The target is the carrier domain of squalestatin tetraketide synthase from Phoma sp.

Target sequence: EAIDVVGRAITAKLATMFLIAAESIIASKSLSEYGVDSLVAVELRNWLAAQLSSDVSVFDVTQSQSLTALATTVATKS

Starting nanobody, numbered sequentially along the chain: QVQLVESGGGLVQAGGSLRLSCAASGSSGRISAMGWYRQAPGKQRELVAAIQSGGITNYADSVKGRFTLSRDNAKNTVYLQMNSLKPEDTAVYYCNVYARGNYWGQGTQVTVSS

Modelled complex:
Amino acid sequence: EAIDVVGRAITAKLATMFLIAAESIIASKSLSEYGVDSLVAVELRNWLAAQLSSDVSVFDVTQSQSLTALATTVATKS
Amino acid sequence: QVQLVESGGGLVQAGGSLRLSCAASGSSGRISAMGWYRQAPGKQRELVAAIQSGGITNYADSVKGRFTLSRDNAKNTVYLQMNSLKPEDTAVYYCNVYARGNYWGQGTQVTVSS
């Protein structure tokens, strides 16, 4: 489904940005636990717009309670 | 554009130590993570150790307690101190830096003889 596809894409992107194993990324944990700060959030938001055609804001990225929540928002706004 | 300069590989006996370094230069934006991967013949490239810009450090289970990653932020340089080396640590070690994309070093051979 769309949320699962988006979730896997975001997981892969985070793994490459932070040099961590994709398997270690837990969907229910907040993005800040993986080191997403305001600068990384801007880069992630730009990537979401360019690659997934999603009109999320930087606020959407930084305030999401979990990867699952972000994936839901991204899918809704694409 | 990020340029990576790797050094420190070589041949060492089991139980010995090596220190790898990787210096990043250029202007591709803020570096969000730096670290090391390794690839042994016939195996997939695997993460060894990485440090994020916020200071969070991750190690592969197989190297915990033996390898220590440190960073000099002023020089955009990471160091991998490899102690108690084992023959199974033999691999090409690649530096990787994330800065608006992943940048890879050319790799440095580490060979641990028994």

All structures and effects described here are computed, and none has been confirmed by experiment.

## Step 1: position 100

If the starting nanobody is edited by p.Arg100Gly, it is predicted to bind less strongly. In CDR3, Arg100 only grazes target Glu43, and the variant has no reliable pose. Lost charge attraction or a more flexible loop may be responsible. The starting design remains the template, the best design so far.

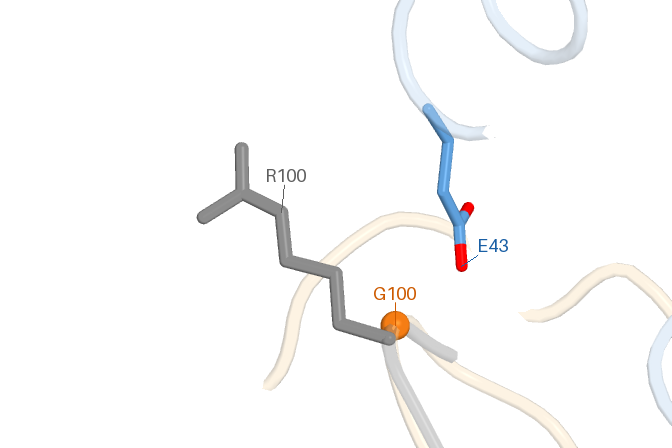
Position 100 with p.Arg100Gly and target Glu43, showing the old side chain in gray, the new in orange and target residues in blue. The close-ups each come from a single predicted structure, whose polar contacts are dashed; the discussion ignores those that don't recur across predictions.

## Step 2: position 53

Upon p.Ser53Asn, the complex is expected to form about as readily. Ser53 in CDR2 brushes target Asp37, while asparagine finds no lasting partner, so little appears to be at stake. The template is unchanged.

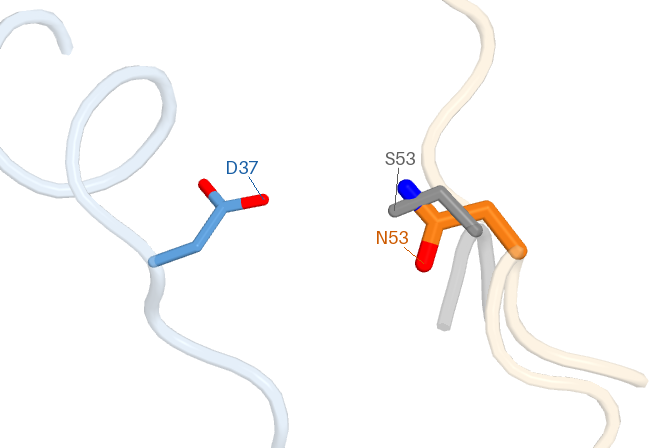
The p.Ser53Asn replacement with target Asp37.

## Step 3: positions 32 and 98

Here p.Ser32Leu/p.Tyr98Phe is examined, and predicted binding is diminished. In the template, Ser32 of CDR1 hydrogen-bonds to the backbone of target Met17. Tyr98 of CDR3 hydrogen-bonds to target Lys13 and Glu43 and lies against Thr16, Met17 and Glu43. The variant cannot be placed with confidence. Phenylalanine lacks the tyrosine hydroxyl, a plausible cost, but the replacements are not tested separately.

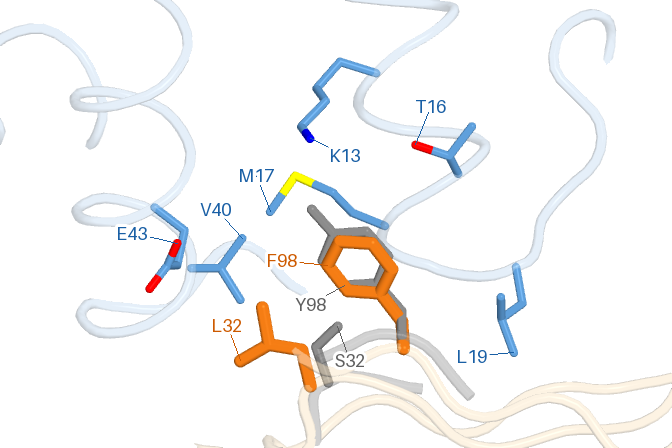
The p.Ser32Leu/p.Tyr98Phe pair with target Lys13, Met17, Val40 and Glu43.

## Step 4: position 32

With p.Ser32Ile, modelled binding improves greatly over the template. The serine hydrogen bond gives way to packing against target Met17, Phe18, Leu39, Val40 and Glu43, suggesting that isoleucine fills a largely nonpolar patch between helices.

Binder Gln52 moves its hydrogen bond from the backbone of target Phe18 to that of Tyr34. Binder Ile56 and Tyr98 gain contact with target Tyr34 and Leu19, respectively. Binder Arg30 loses its salt bridge to target Asp37, and binder Leu47 leaves target Leu19. This variant becomes the template.

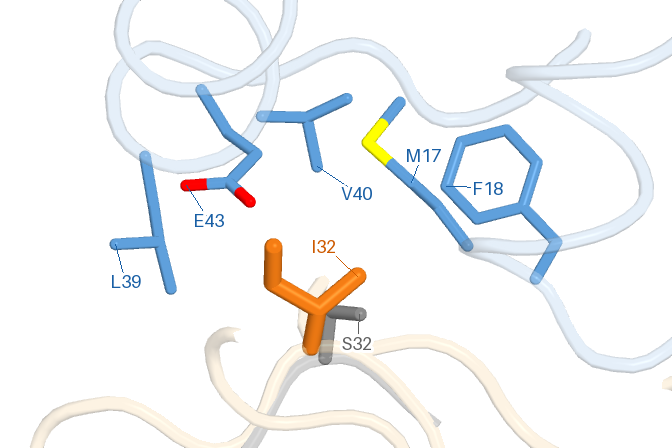
The p.Ser32Ile replacement with target Met17, Phe18, Leu39, Val40 and Glu43.

## Step 5: positions 32 and 33

Carrying p.Ile32Trp/p.Ala33Val, the binder forms a predicted interaction far weaker than the template's. Ala33 in CDR1 rests on target Phe18 and Leu19, beside the patch that binder Ile32 covers. Both side chains grow and no dependable pose emerges, which suggests crowding at either or both positions.

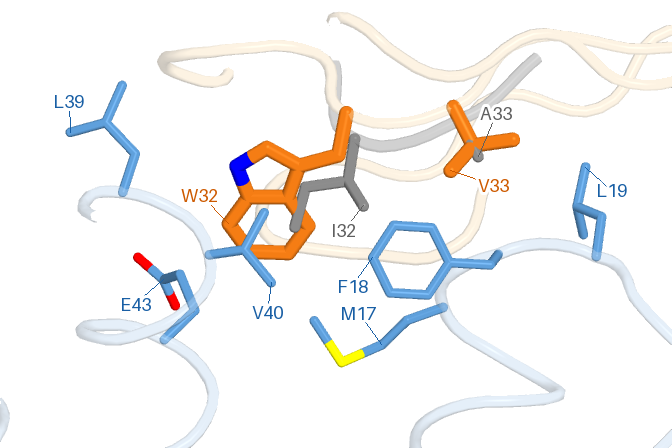
The p.Ile32Trp/p.Ala33Val pair with target Met17, Phe18, Leu19 and Leu39.

## Step 6: position 98

If the template is edited by p.Tyr98Ala, it is expected to bind less strongly. Alanine still touches target Leu19 but gives up Lys13, Thr16, Met17 and Glu43. The pose shifts: binder Ile32 leaves target Met17, binder Gln52 returns its hydrogen bond to the target Phe18 backbone, and binder Arg30 regains its salt bridge. The tyrosine therefore seems to help set the binder's orientation.

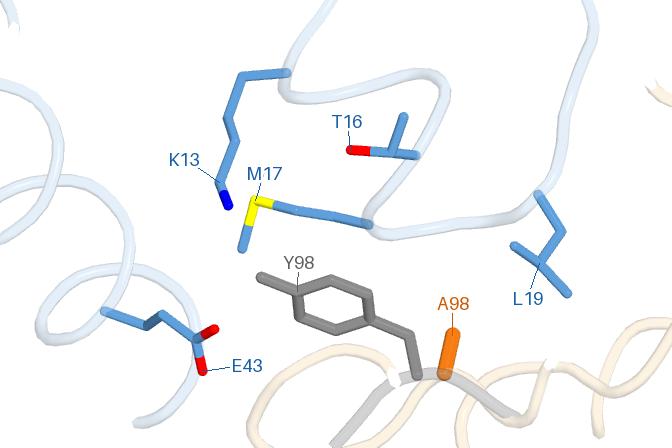
The p.Tyr98Ala replacement with target Lys13, Thr16, Met17, Leu19 and Glu43.

## Step 7: positions 32 and 52

Upon p.Ile32Tyr/p.Gln52Arg, the complex is predicted to form far less readily. Tyr32 keeps target Leu39 and Val40 but loses Met17, Phe18 and Glu43. In CDR2, Arg52 reproduces glutamine's contacts with target Phe18 and the Tyr34 backbone. Binder Ile56, Asn58 and Tyr98 lose target Tyr34, Ile20 and Leu19, respectively. A poorly fitting ring at position 32 is the likelier cause, although it is not isolated.

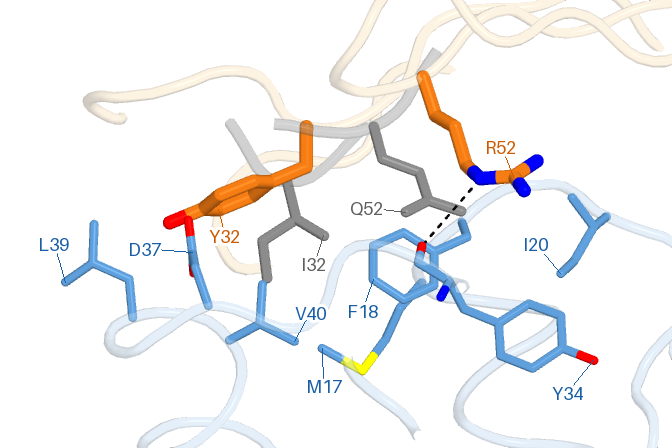
The p.Ile32Tyr/p.Gln52Arg pair with target Phe18, Tyr34, Leu39 and Val40.

## Step 8: positions 98 and 102

This step examines p.Tyr98Leu/p.Asn102Ser, which sharply diminishes computed binding. No trustworthy pose is found. Leucine cannot make the tyrosine's hydrogen bonds to target Lys13 and Glu43, whereas Asn102, also in CDR3, only skims target Thr16 and Leu19. Position 98 has more to lose, but either replacement may contribute.

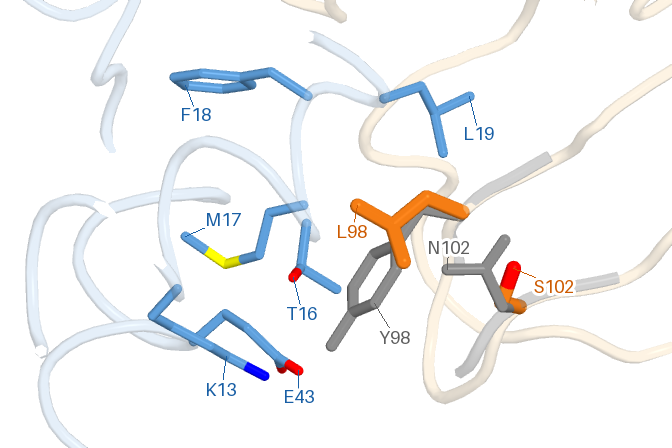
The p.Tyr98Leu/p.Asn102Ser variant laid onto the template's pose, with target Lys13, Thr16, Leu19 and Glu43.

## Step 9: positions 52 and 96

With p.Gln52Arg/p.Asn96Ile, predicted binding improves over the template. Arg52, like glutamine, lies against target Phe18 and hydrogen-bonds to the Tyr34 backbone. Ile96 in CDR3, like asparagine, meets target Leu19. A nonpolar partner may suit that leucine better, but the unchanged contacts do not show which replacement helps. Both enter the template.

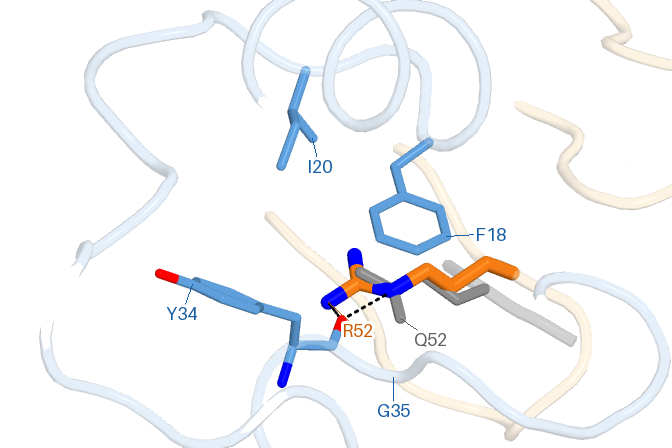
The p.Gln52Arg replacement with target Phe18, Ile20, Tyr34 and Gly35.

## Step 10: position 52

Carrying p.Arg52Lys, the binder forms a weaker modelled interaction than the template does. Lysine touches target Phe18 and Tyr34 but lacks the hydrogen bond to the Tyr34 backbone. Since the charge is preserved, that bond probably matters more than charge alone.

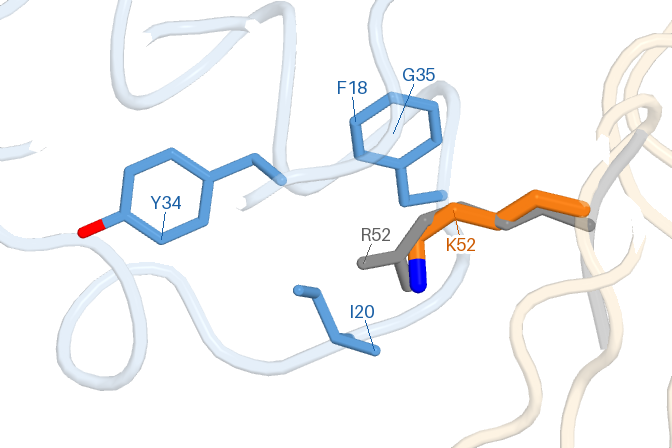
The p.Arg52Lys replacement with target Phe18, Ile20, Tyr34 and Gly35.

## Step 11: position 33

If the template receives p.Ala33Asp, it is predicted to bind far less strongly. The alanine methyl sits against target Phe18 and Leu19, and the variant has no well-defined pose. Burying a carboxylate against these nonpolar residues is likely to be costly.

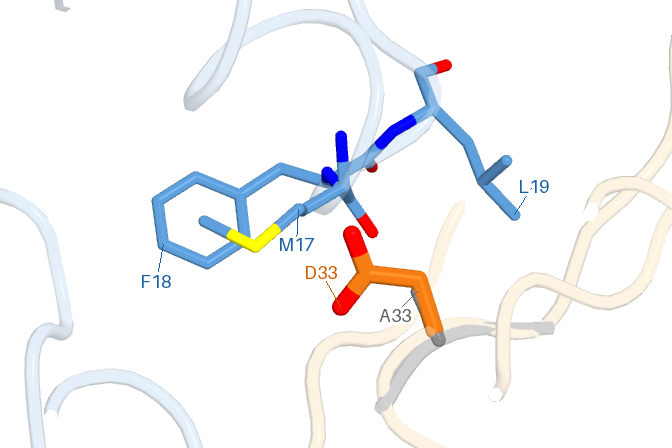
The p.Ala33Asp variant laid onto the template's pose, with target Met17, Phe18 and Leu19.

## Step 12: positions 35 and 50

Upon p.Gly35Ile/p.Ala50Phe, the complex is expected to form much less readily. Binder Gly35 in CDR1 lightly touches target Leu19, and Ala50 in CDR2 grazes target Phe18 and Leu19. The variant's placement is uncertain. These small residues may leave room for the target leucine, which one or both larger side chains would take away.

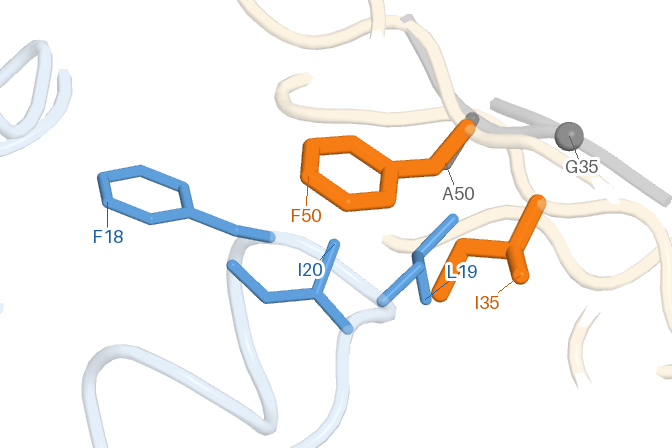
The p.Gly35Ile/p.Ala50Phe variant laid onto the template's pose, with target Phe18, Leu19 and Ile20.

## Step 13: position 53

Here p.Ser53Tyr is examined, and predicted binding is greatly diminished. Ser53 hydrogen-bonds to target Asp37 in the current template, and tyrosine keeps such a bond while adding packing. Binder Arg30 gains a salt bridge to the same aspartate, and binder Ala50 settles against target Leu19.

However, binder Ile32 loses target Leu39 and Glu43, and framework Tyr37 loses its hydrogen bond to the target Leu19 backbone. These losses apparently outweigh the gains.

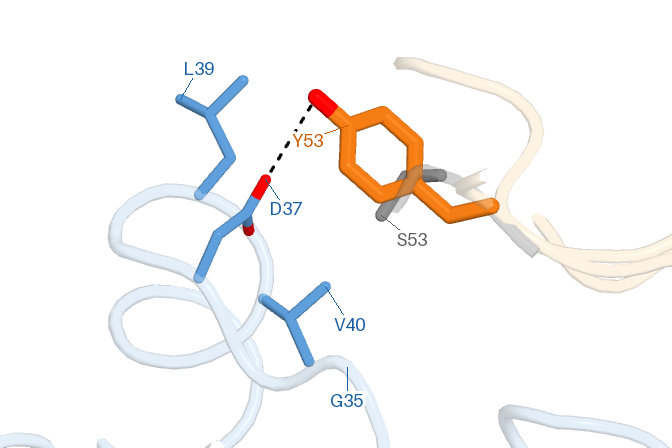
The p.Ser53Tyr replacement with target Gly35, Asp37, Leu39 and Val40.

## Step 14: position 33

With p.Ala33Trp, computed binding deteriorates markedly versus the template, and no convincing pose remains. An indole probably cannot fit where alanine meets target Phe18 and Leu19. Together with the aspartate result and the paired valine replacement, this suggests a tight limit on size.

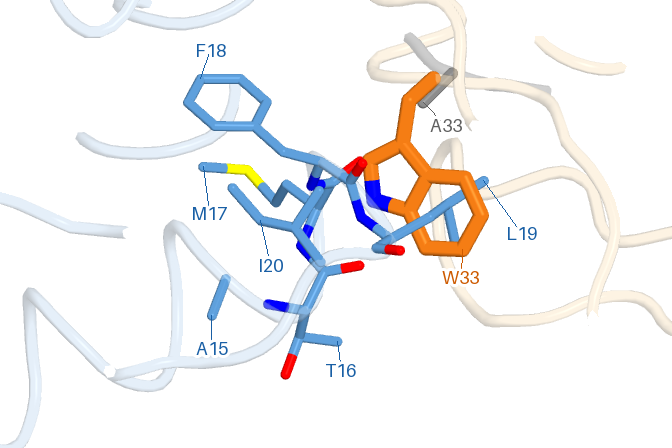
The p.Ala33Trp variant laid onto the template's pose, with target Met17, Phe18, Leu19 and Ile20.

## Step 15: positions 50 and 58

Carrying p.Ala50Met/p.Asn58Arg, the binder forms a predicted interaction much weaker than the template's. In CDR2, Ala50 lies just within reach of target Phe18 and Leu19, and Asn58 rests on target Ile20. The variant cannot be positioned reliably. Added bulk or charge near this nonpolar stretch could be responsible.

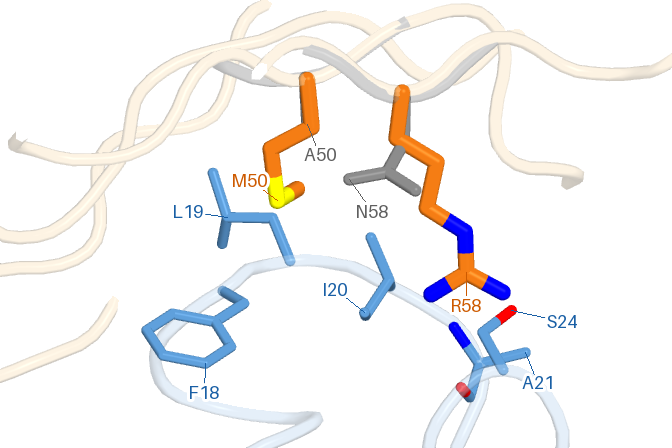
The p.Ala50Met/p.Asn58Arg variant laid onto the template's pose, with target Phe18, Leu19 and Ile20.

## Step 16: position 52

If the template is edited by p.Arg52Phe, it is expected to bind far less strongly. The pose is unresolved. Phenylalanine's side chain cannot donate arginine's hydrogen bond to the target Tyr34 backbone, and its rigid ring may also fit poorly beside target Phe18.

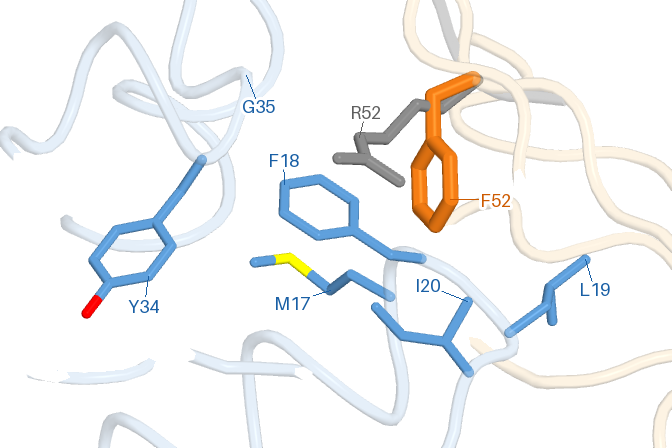
The p.Arg52Phe variant laid onto the template's pose, with target Phe18, Tyr34 and Gly35.

## Step 17: position 98

Upon p.Tyr98Glu, the modelled complex forms far less readily. Glutamate retains only target Met17, losing the hydrogen bonds to Lys13 and Glu43, and the latter may repel it. Binder Ile32 also loses target Leu39 and Val40. At target Leu19, the backbone bond from binder Tyr37 disappears, and new contacts from binder Ala50 and Asn58 do not appear to compensate.

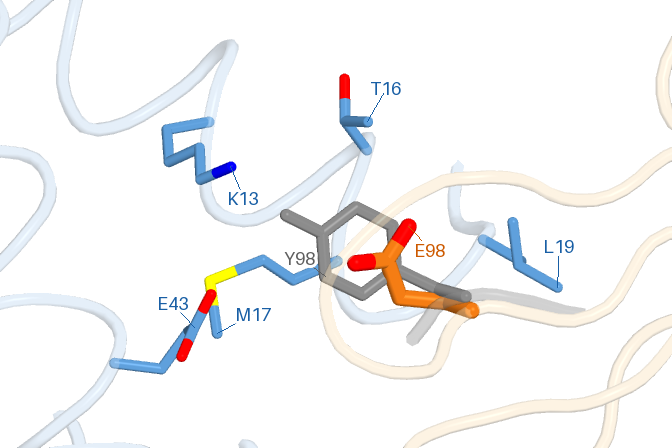
The p.Tyr98Glu replacement with target Lys13, Thr16, Met17, Leu19 and Glu43.

## Step 18: positions 30 and 54

This step examines p.Arg30Trp/p.Gly54His, which enhances predicted binding. Trp30 in CDR1 lies against target Leu39, as arginine does in the template. Gly54 in CDR2 brushes target Asp37, whereas histidine has no persistent contact. Binder Ser53 moves its hydrogen bond from target Asp37 to the target Gly35 backbone. The indole may cover the leucine better, but neither replacement can be credited alone. Both join the template.

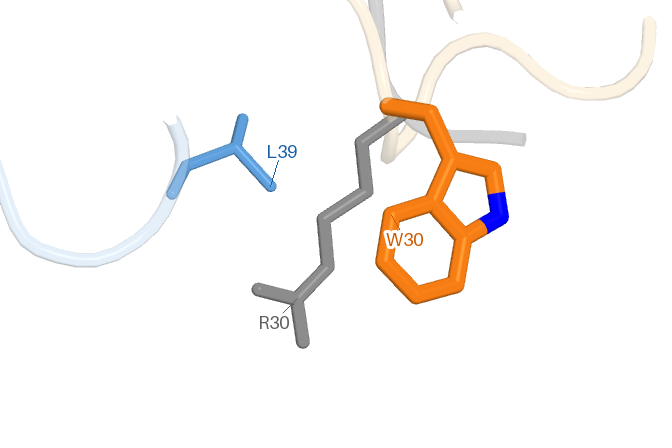
The p.Arg30Trp replacement with target Leu39.

## Step 19: position 98

With p.Tyr98Arg, predicted binding deteriorates severely versus the template, and no credible pose is obtained. Arginine could in principle pair with target Glu43, but it would bring positive charge near target Lys13 and remove the ring that covers Thr16, Met17 and Leu19.

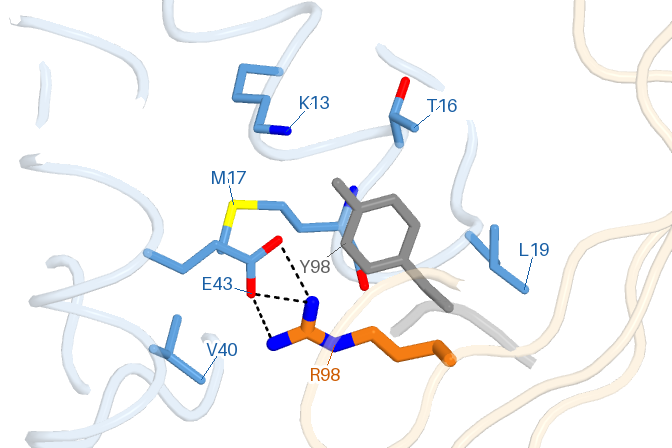
The p.Tyr98Arg replacement with target Lys13, Thr16, Met17, Leu19 and Glu43.

## The resulting design

The best design carries p.Arg30Trp/p.Ile32 in place of serine, together with p.Gln52Arg/p.Gly54His/p.Asn96Ile, from steps 4, 9 and 18. It is predicted to bind far better than the starting nanobody, with moderate confidence in its modelled interface.

Final sequence: QVQLVESGGGLVQAGGSLRLSCAASGSSGWIIAMGWYRQAPGKQRELVAAIRSHGITNYADSVKGRFTLSRDNAKNTVYLQMNSLKPEDTAVYYCIVYARGNYWGQGTQVTVSS

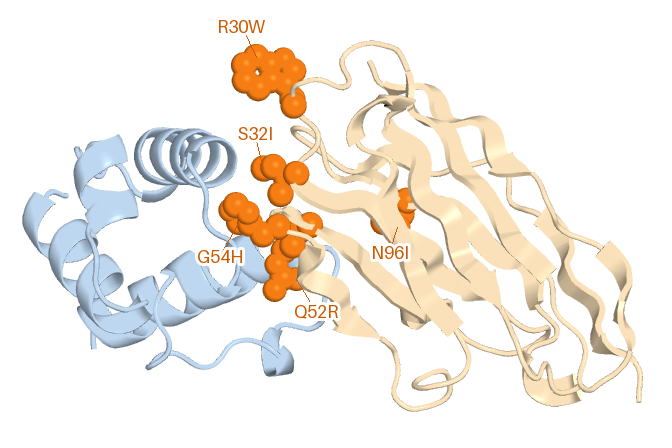
The whole final complex, with the target in pale blue, the binder in pale orange and side chains that differ from the start as orange spheres.

## What the target wants

The predictions favor an interface built on binder Ile32 and Tyr98. Isoleucine covers the patch around target Met17, Phe18, Leu39 and Val40. Tyrosine combines ring packing with hydrogen bonds to target Lys13 and Glu43, and every variant lacking it fares worse.

Position 52 favors a long donor, such as arginine, that reaches the target Tyr34 backbone. Around target Leu19, the favored binder keeps Ala33, Gly35 and Ala50 small and offers a hydrogen bond from Tyr37, while its Leu47 and Asn58 meet target Ile20. Nonpolar Ile96 and Trp30 face target leucines, although each is supported only as part of a pair.

The predictions argue against bulk or charge at position 33, lysine or phenylalanine at 52, and tyrosine at 53. Paired replacements also caution against aromatic rings at 32 and large side chains at 35, 50 and 58.